Designing a minibinder for a rubredoxin-like zinc ribbon domain

How can a small protein satisfy the backbone hydrogen bonds of an exposed strand while covering the mixed polar and greasy surface beside it? That is the problem posed by this site on a rubredoxin-like zinc ribbon domain from the Terrabacteria group.

Target sequence: MSEVTPPAGAAPEVVFRDGLAAGKLRFQRCGKCAAAVFQPRVLCPACGSDDLGWERSSGRGTVYSTTAVRGREGMHNVSLVDLDEGFRMMSRVDDVDADQVVIGTRVGFATVEQDGTPVAVFRAGGRHVQQSAAARDGRPGAGVPQDKEQS

Starting binder: QDYSEDYPVLQIAKPVDKEKAAKLGLPVEEKDGISYVYGKNDEAILKFMYKIYQNDGDVEPPPFFPELQ

In silico complex, binder last:
């Protein structure tokens, strides 16, 4: 699930946005040094090569940093998410109260429309919504028997 | 210096450079392996978050993050 072949001459931001409209999270991989690259760009920031291909991310990642900021419509989450493929995105976790996002939480990519434009967000899944302050009831997450850490 | 609930708090899963945060006027506390950076306002916190995102580089927020436009 990795290779993506965009139209010739497409700007990198367009390839990324077209991916979002199709429900896909696309990122670049340098063909010279193998670095995972995000934000979309024309030159590899690690080695300077213009040999940047496109790949589809699994959309799975981990919250590395988080904050809540006050916007016009109330509190908004802003998070740095480390994708399993080795790149980082600044985005938000949108299925947990903005100030209750926990560092280390496994999250999955989703898209939402804002003013007619698809944007990337991340979600912890319904388990966190159902378990506000309560401990987990022993149900395994993602096929693993238990959490390795406590909240 | 009034870090009430109206002031944002940034959490990061690693130690932060306290000297760089101090130059920006952002107090830092470390507890249980997490760094807490206290902002005067949202702009200060987001600016610091961008520096962490780019490992101390200056990066404009991507236009496709609507909460940052």
């Amino acid at each position: 699930m990795s290779e993506v072949t965009p139209p010739a001459g497409a700007a990198p931001e367009v390839v990324f946005r077209d991916g979002l409209a199709a429900g896909k999270l696309r990122f670049q991989r340098c063909g010279k040094c193998a670095a995972a690259v995000f934000q979309p760009r024309v030159l590899c920031p690690a080695c300077g090569s213009d040999d940047l291909g496109w790949e589809r991310s699994s959309g799975r990642g981990t919250v590395y940093s988080t904050t809540a900021v006050r916007g016009r419509e109330g509190m908004h989450n802003v998070s740095l998410v480390d994708l399993d493929e080795g790149f980082r995105m600044m985005s938000r976790v949108d299925d947990v109260d903005a100030d209750q996002v926990v560092i280390g939480t496994r999250v999955g990519f989703a898209t939402v429309e804002q003013d007619g434009t698809p944007v990337a967000v991340f979600r912890a899944g319904g388990r966190h919504v159902q378990q506000s302050a309560a401990a987990r009831d022993g149900r395994p997450g993602a096929g693993v028997p238990q959490d390795k850490e406590q909240s | 210096q009034d870090y009430s609930e109206d002031y944002p708090v940034l959490q990061i899963a690693k130690p932060v450079d306290k000297e760089k945060a101090a130059k920006l006027g952002l107090p830092v506390e470390e507890k249980d392996g997490i760094s807490y950076v206290y902002g005067k306002n949202d702009e200060a916190i987001l600016k610091f978050m961008y520096k962490i995102y780019q490992n101390d580089g200056d990066v404009e927020p991507p236009p496709f993050f609507p909460e940052l436009q």

The binder's first strand pairs with target residues Tyr64 to Thr67, and its second helix lies across target Val78, Leu80 and Met90. Each round alters the template, meaning the best design so far. All structures and shifts in binding are computed, with no measurement to confirm them.

Q: What does Pro61Glu do in a binder loop, where the proline has no lasting target contact?

A: Predicted affinity increases, and the variant becomes the template. Glu61 makes no steady contact either, but binder Pro63 now meets target Met90 and binder Leu68 meets target His76. Removing the proline may let the loop settle differently.

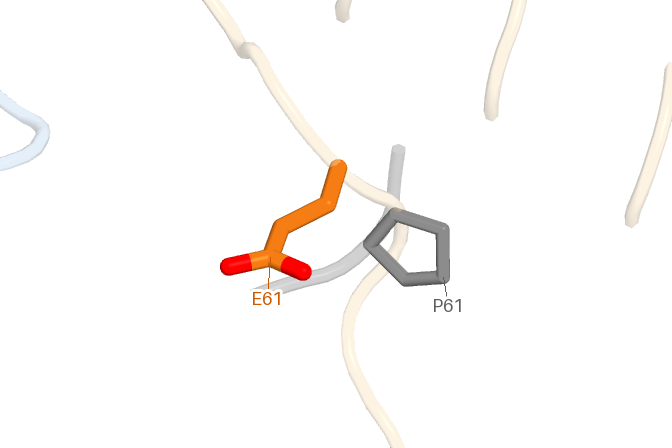
Pro61Glu, with no target residue near enough to draw; close-ups show old side chains in gray, new ones in orange and target residues in blue. In every panel, a dashed line is a polar contact in that particular model; the text counts only contacts that most of the models share.

Q: Binder Leu10 rests on target Thr67, Ile12 rests on target Tyr64, and Lys51 has no steady partner. How do Leu10Phe, Ile12Thr and Lys51Ala fare?

A: They rank far lower and are dropped. Phe10 and Thr12 both touch target Ser65, while binder Gln11 loses its hydrogen bond there and binder Met49 leaves target Ser65 and Met90. The bulky ring may disturb the paired strands, though its effect is not isolated.

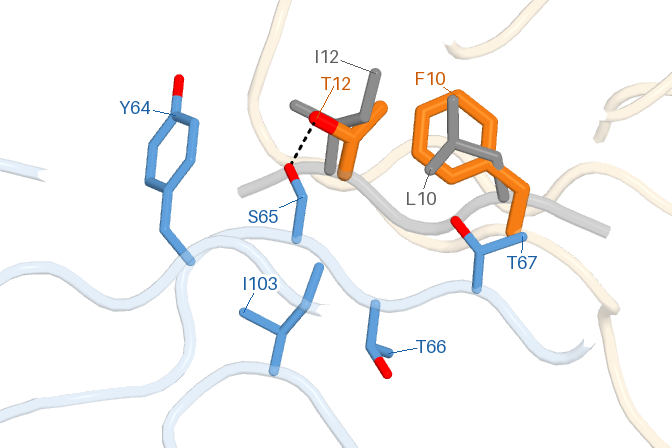
Leu10Phe and Ile12Thr beside target Tyr64, Ser65 and Thr67.

Q: What about Pro27Phe in the second strand and Gln54Leu in the second helix, where neither original residue holds the target?

A: The pair outperforms the template in silico and is kept. The binder shifts, Leu54 grazes target Gln39, and binder Pro63 leaves target Met90. These contacts do not explain the gain.

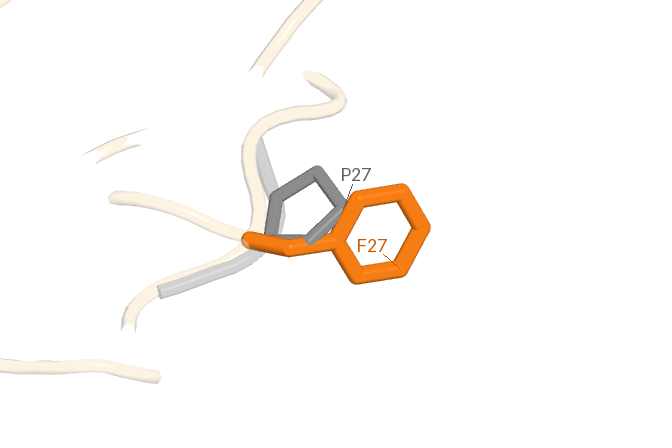
Pro27Phe, with no target residue within drawing range.

Q: Does Leu54Met matter, given that the leucine only brushes target Gln39?

A: It is predicted to be neutral, so Leu54 stays. The methionine finds no stable partner, suggesting that the light touch contributes little.

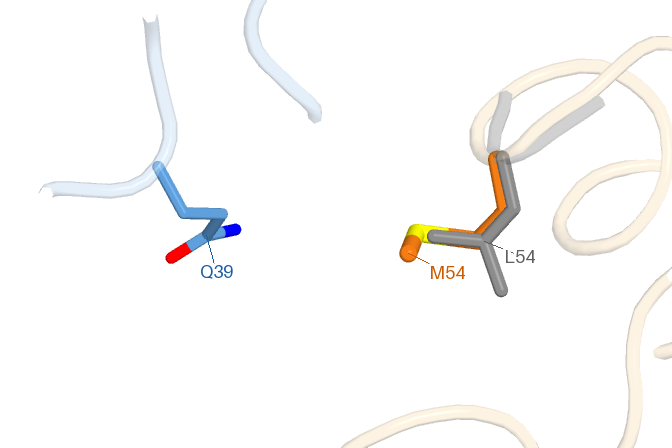
Leu54Met near target Gln39.

Q: Binder Asp6 sits in a loop without a steady contact, and Leu10 lies against target Thr67. What follows from Asp6Gly with Leu10Phe?

A: Computed binding goes down sharply, and the template stands. Gly6 skims target Arg70, and Phe10 again reaches target Ser65. Binder Ala13 loses its backbone pairing with target Tyr64, and binder Ile34 leaves target Ile103. The ring may be prying at the strand, although a more flexible loop could contribute.

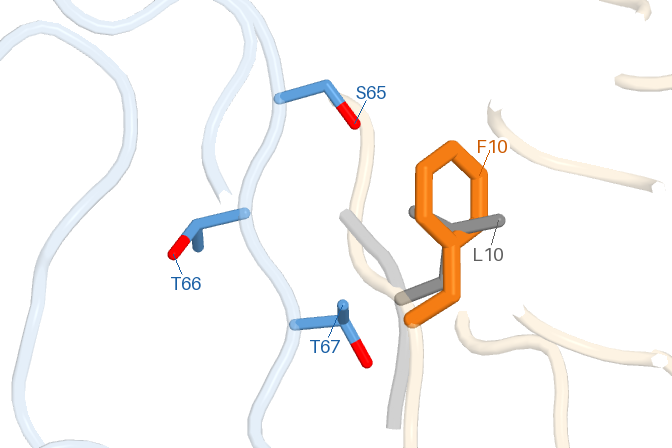
Leu10Phe beside target Ser65, Thr66 and Thr67.

Q: How do Ile12Thr, Glu30Lys and Asn41Ser perform, when only the isoleucine touches the target, at Tyr64?

A: The variant ranks higher, and all three replacements enter the template. Thr12 hydrogen-bonds to target Ser65 as binder Gln11 gives up its own bond there, and binder Ile52 gains target Tyr64 and Leu80. Threonine plausibly suits this spot because it keeps a strand-friendly branched shape and adds a hydroxyl, but the credit may be shared.

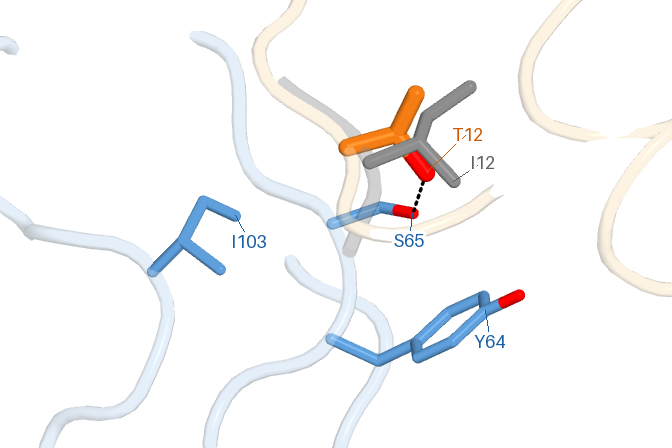
Ile12Thr with target Tyr64, Ser65 and Ile103.

Q: Binder Leu10 contacts target Thr67, Tyr50 contacts target Met90, and Gln69 skims target His76 and Gln114. What happens with Leu10Lys, Tyr50Asp and Gln69Glu?

A: Predicted affinity decreases greatly, and none is kept. The binder cannot be placed reliably, so its new contacts are unknown. Putting charges at two packing positions may cost too much in lost hydration.

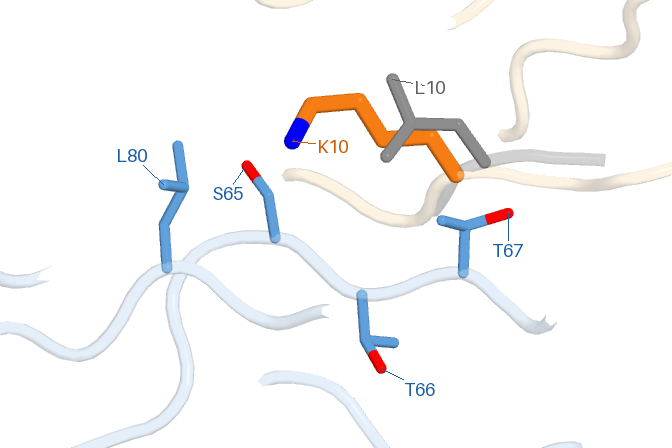
Leu10Lys overlaid on the earlier pose, near target Ser65, Thr67 and Leu80.

Q: Binder Ala13 pairs with the backbone of target Tyr64, and Ile52 lies against target Tyr64 and Leu80. What do Ala13Lys and Ile52Val do?

A: They underperform by a wide margin in silico and are discarded. Lys13 keeps the pairing and adds target Ile103, binder Tyr36 meets target Pro140, and Val52 retains only target Leu80. The shorter valine may leave a gap, or the long lysine may fit poorly.

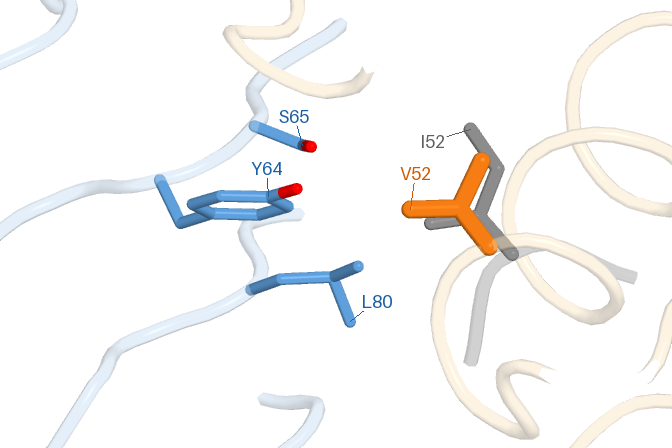
Ile52Val near target Tyr64 and Leu80, with the old binder overlaid on the new pose.

Q: Binder Val9, Gln11 and Thr12 hydrogen-bond to target Thr67, Thr66 and Ser65, respectively. How does the strand take Val9Asp, Gln11Arg and Thr12Leu?

A: The set is predicted to be deleterious and is not adopted. Backbone bonds persist, but Leu12 lies on target Tyr64 and Ser65 without the threonine's hydrogen bond, and binder Ile52 loses target Tyr64. Those losses may matter, as may aspartate's low preference for strands.

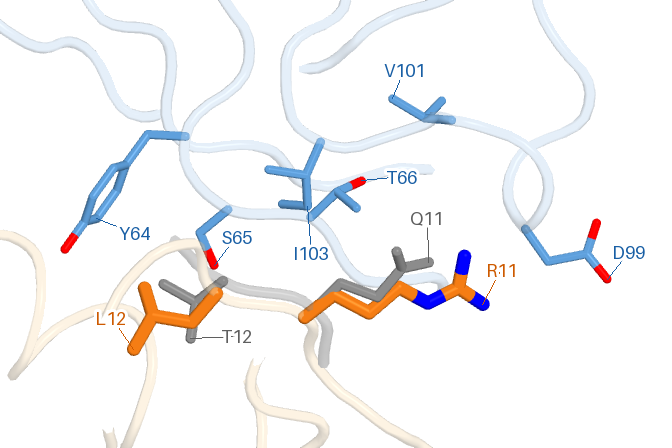
Gln11Arg and Thr12Leu with target Tyr64, Ser65, Thr66 and Ile103.

Q: Binder Met49 spans target Ser65 to Thr67, Val78 to Leu80, and Met90. Binder Tyr53 covers target Leu80 and Arg88 to Met90, while Val59 has no regular partner. What comes of Met49Leu, Tyr53Leu and Val59Lys?

A: Computed binding goes down, leaving the template unchanged. Leu49 holds only target Val78, Leu80 and Met90, and Leu53 trades the ring's packing for a backbone hydrogen bond to target Arg88. Binder Leu54 moves onto that patch while Ile52 lifts off the target. Leucine seems to lack both methionine's reach and tyrosine's broad face.

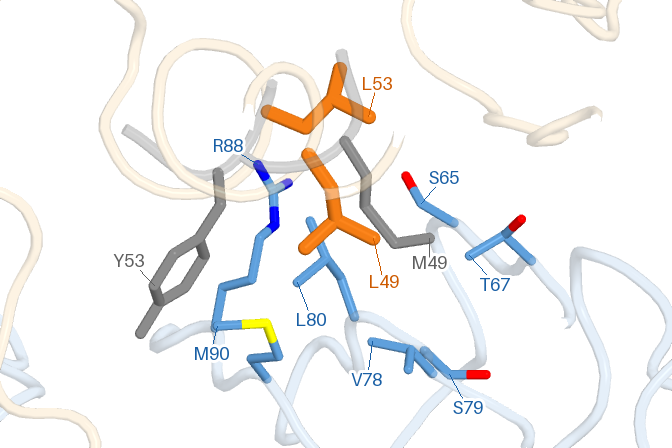
Met49Leu and Tyr53Leu over target Val78, Leu80, Arg88 and Met90.

Q: In the binder's tail, Phe65 grazes target Met90 and Gln69 grazes target His76 and Gln114. What is the effect of Phe65Asn with Gln69Arg?

A: The ranking hardly moves, and the template is retained. Neither new residue holds a contact, so these glancing touches appear dispensable.

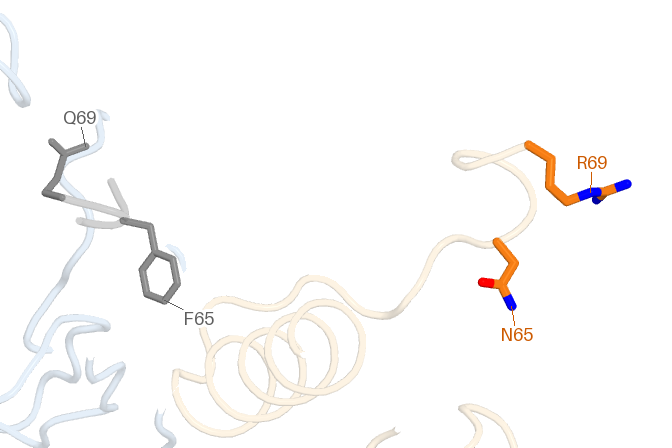
Phe65Asn and Gln69Arg, with the old binder overlaid on the new pose and no target residue close enough to show.

Q: Of binder Leu10, Leu24 and Glu67, only Leu10 steadily meets the target, at Thr67. Where do Leu10Phe, Leu24Tyr and Glu67Phe rank?

A: Far lower, so they are set aside. Phe10 adds target Ser65 and Phe67 finds target Met90, contacts that do not explain the fall. However, each round containing Leu10Phe has dropped steeply with different companions, making it the likely cause.

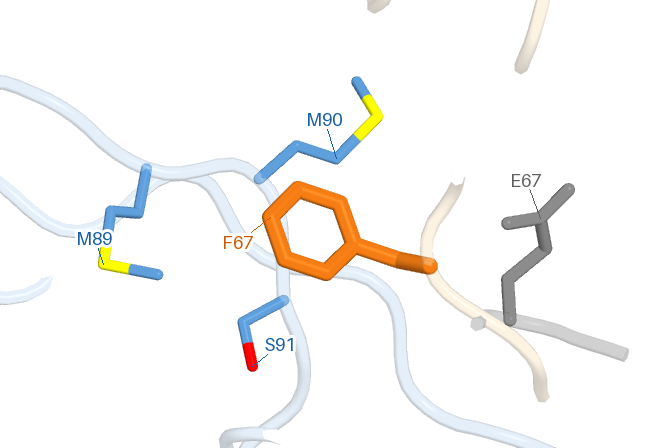
Glu67Phe near target Met89, Met90 and Ser91, with the old binder overlaid on the new pose.

Q: Binder Gln11 pairs with target Thr66 and leans on target Ile103, while Pro63 brushes target Gln39. What do Gln11Arg and Pro63Gly change?

A: Predicted affinity stays about level, and neither is carried forward. Arg11 keeps those contacts and adds hydrogen bonds to the backbone of target Asp99 and Val101. These bonds may only repay the cost of shedding water and ordering a long side chain.

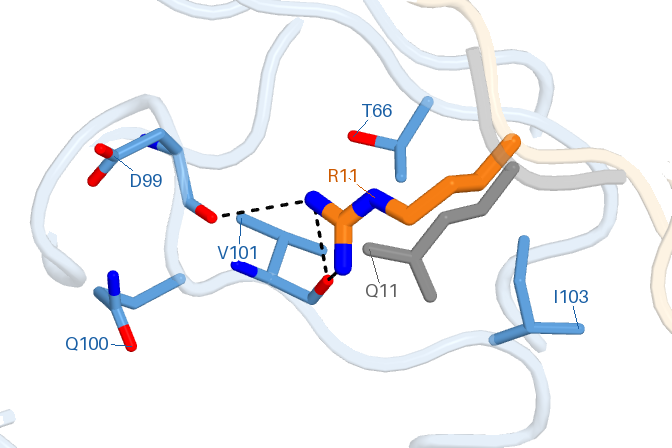
Gln11Arg with target Thr66, Asp99, Val101 and Ile103.

Q: Binder Ala13 pairs with target Tyr64, Asp42 touches target Val69 and bonds to the backbone of target Arg70, and Pro66 skims target Arg92. How do Ala13Tyr, Asp42Glu and Pro66Phe compare?

A: They underperform in silico and are left out. Tyr13 adds target Ile103 and Gly104, Glu42 adds packing against target Arg70, and Phe66 reaches target Met90. The extra contacts leave the decline unexplained, though position 13 may have little room for bulk.

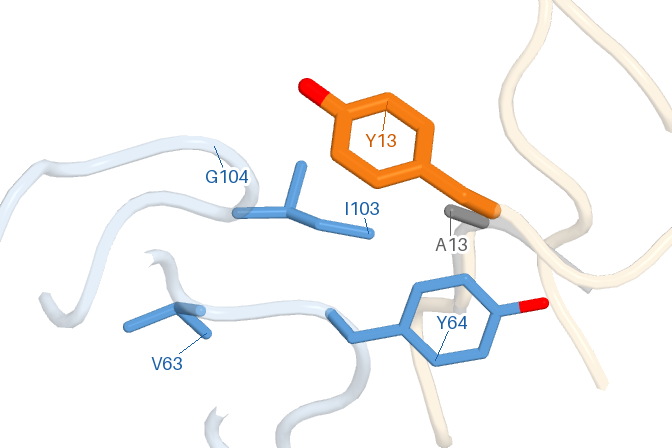
Ala13Tyr beside target Tyr64, Ile103 and Gly104.

Q: Binder Asp42 bonds to target Arg70, Met49 stretches from target Ser65 to Met90, and Asp56 forms a salt bridge with target Arg88. What results from Asp42Phe, Met49Ser and Asp56Gln?

A: The combination is predicted to be strongly deleterious and is rejected. No dependable pose emerges. Serine is probably too small to fill methionine's space, and both carboxylates disappear too, so the causes cannot be separated.

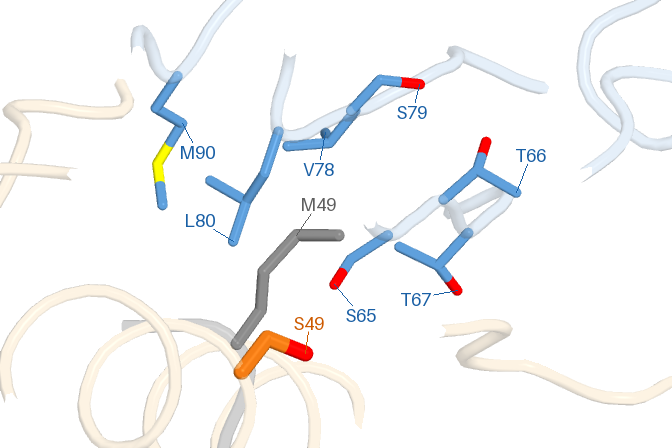
Met49Ser overlaid on the earlier pose, among target Thr66, Val78, Leu80 and Met90.

Q: Binder Tyr50 leans on target Met90, and Glu67 lacks a steady partner. What happens with Tyr50Ala and Glu67Asn?

A: Computed binding is essentially unchanged, and the template stays. Ala50 scarcely reaches target Met90, suggesting that the ring at this position adds little.

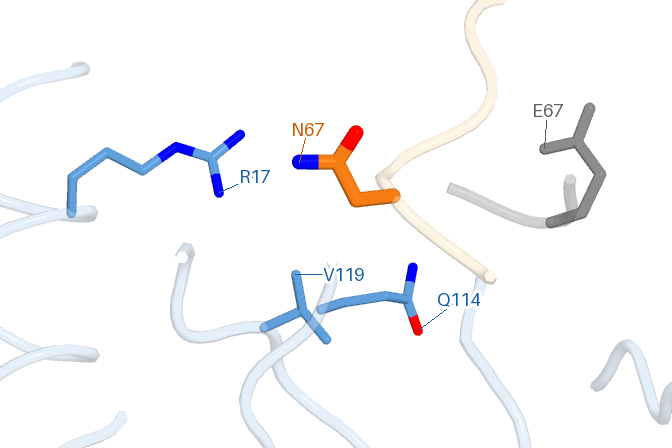
Glu67Asn near target Arg17, Gln114 and Val119, with the old binder overlaid on the new pose.

The best design carries Pro27Phe, Gln54Leu, Pro61Glu, Ile12Thr, Glu30Lys and Asn41Ser. It ranks far higher than the start, with a confidently predicted interface.

Final binder: QDYSEDYPVLQTAKPVDKEKAAKLGLFVEKKDGISYVYGKSDEAILKFMYKIYLNDGDVEEPPFFPELQ

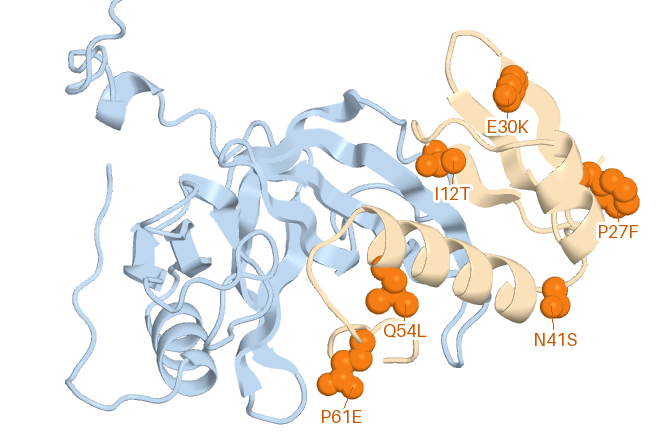
The final complex, with the target pale blue, the binder pale orange and side chains that differ from the start as orange spheres.

The predictions favor a binder whose residues 9 to 13 pair along target Tyr64 to Thr67, with leucine at 10, a hydrogen-bonding threonine at 12 and a small residue at 13. On the binder's second helix, they favor long, flexible Met49, branched Ile52 and aromatic Tyr53 over the greasy patch around target Leu80. Binder Asp42 and Asp56 flank that packing, engaging the backbone of target Arg70 and the charge of target Arg88. Most of these preferences are inferred from grouped replacements.

Binder positions 11, 50, 54 and 65 appear more tolerant. The predictions argue against phenylalanine at 10, bulk at 13, shorter side chains at 49, 52 and 53, and charges in place of hydrophobic packing. They favor preserving the fit of strand and helix over simply adding contacts.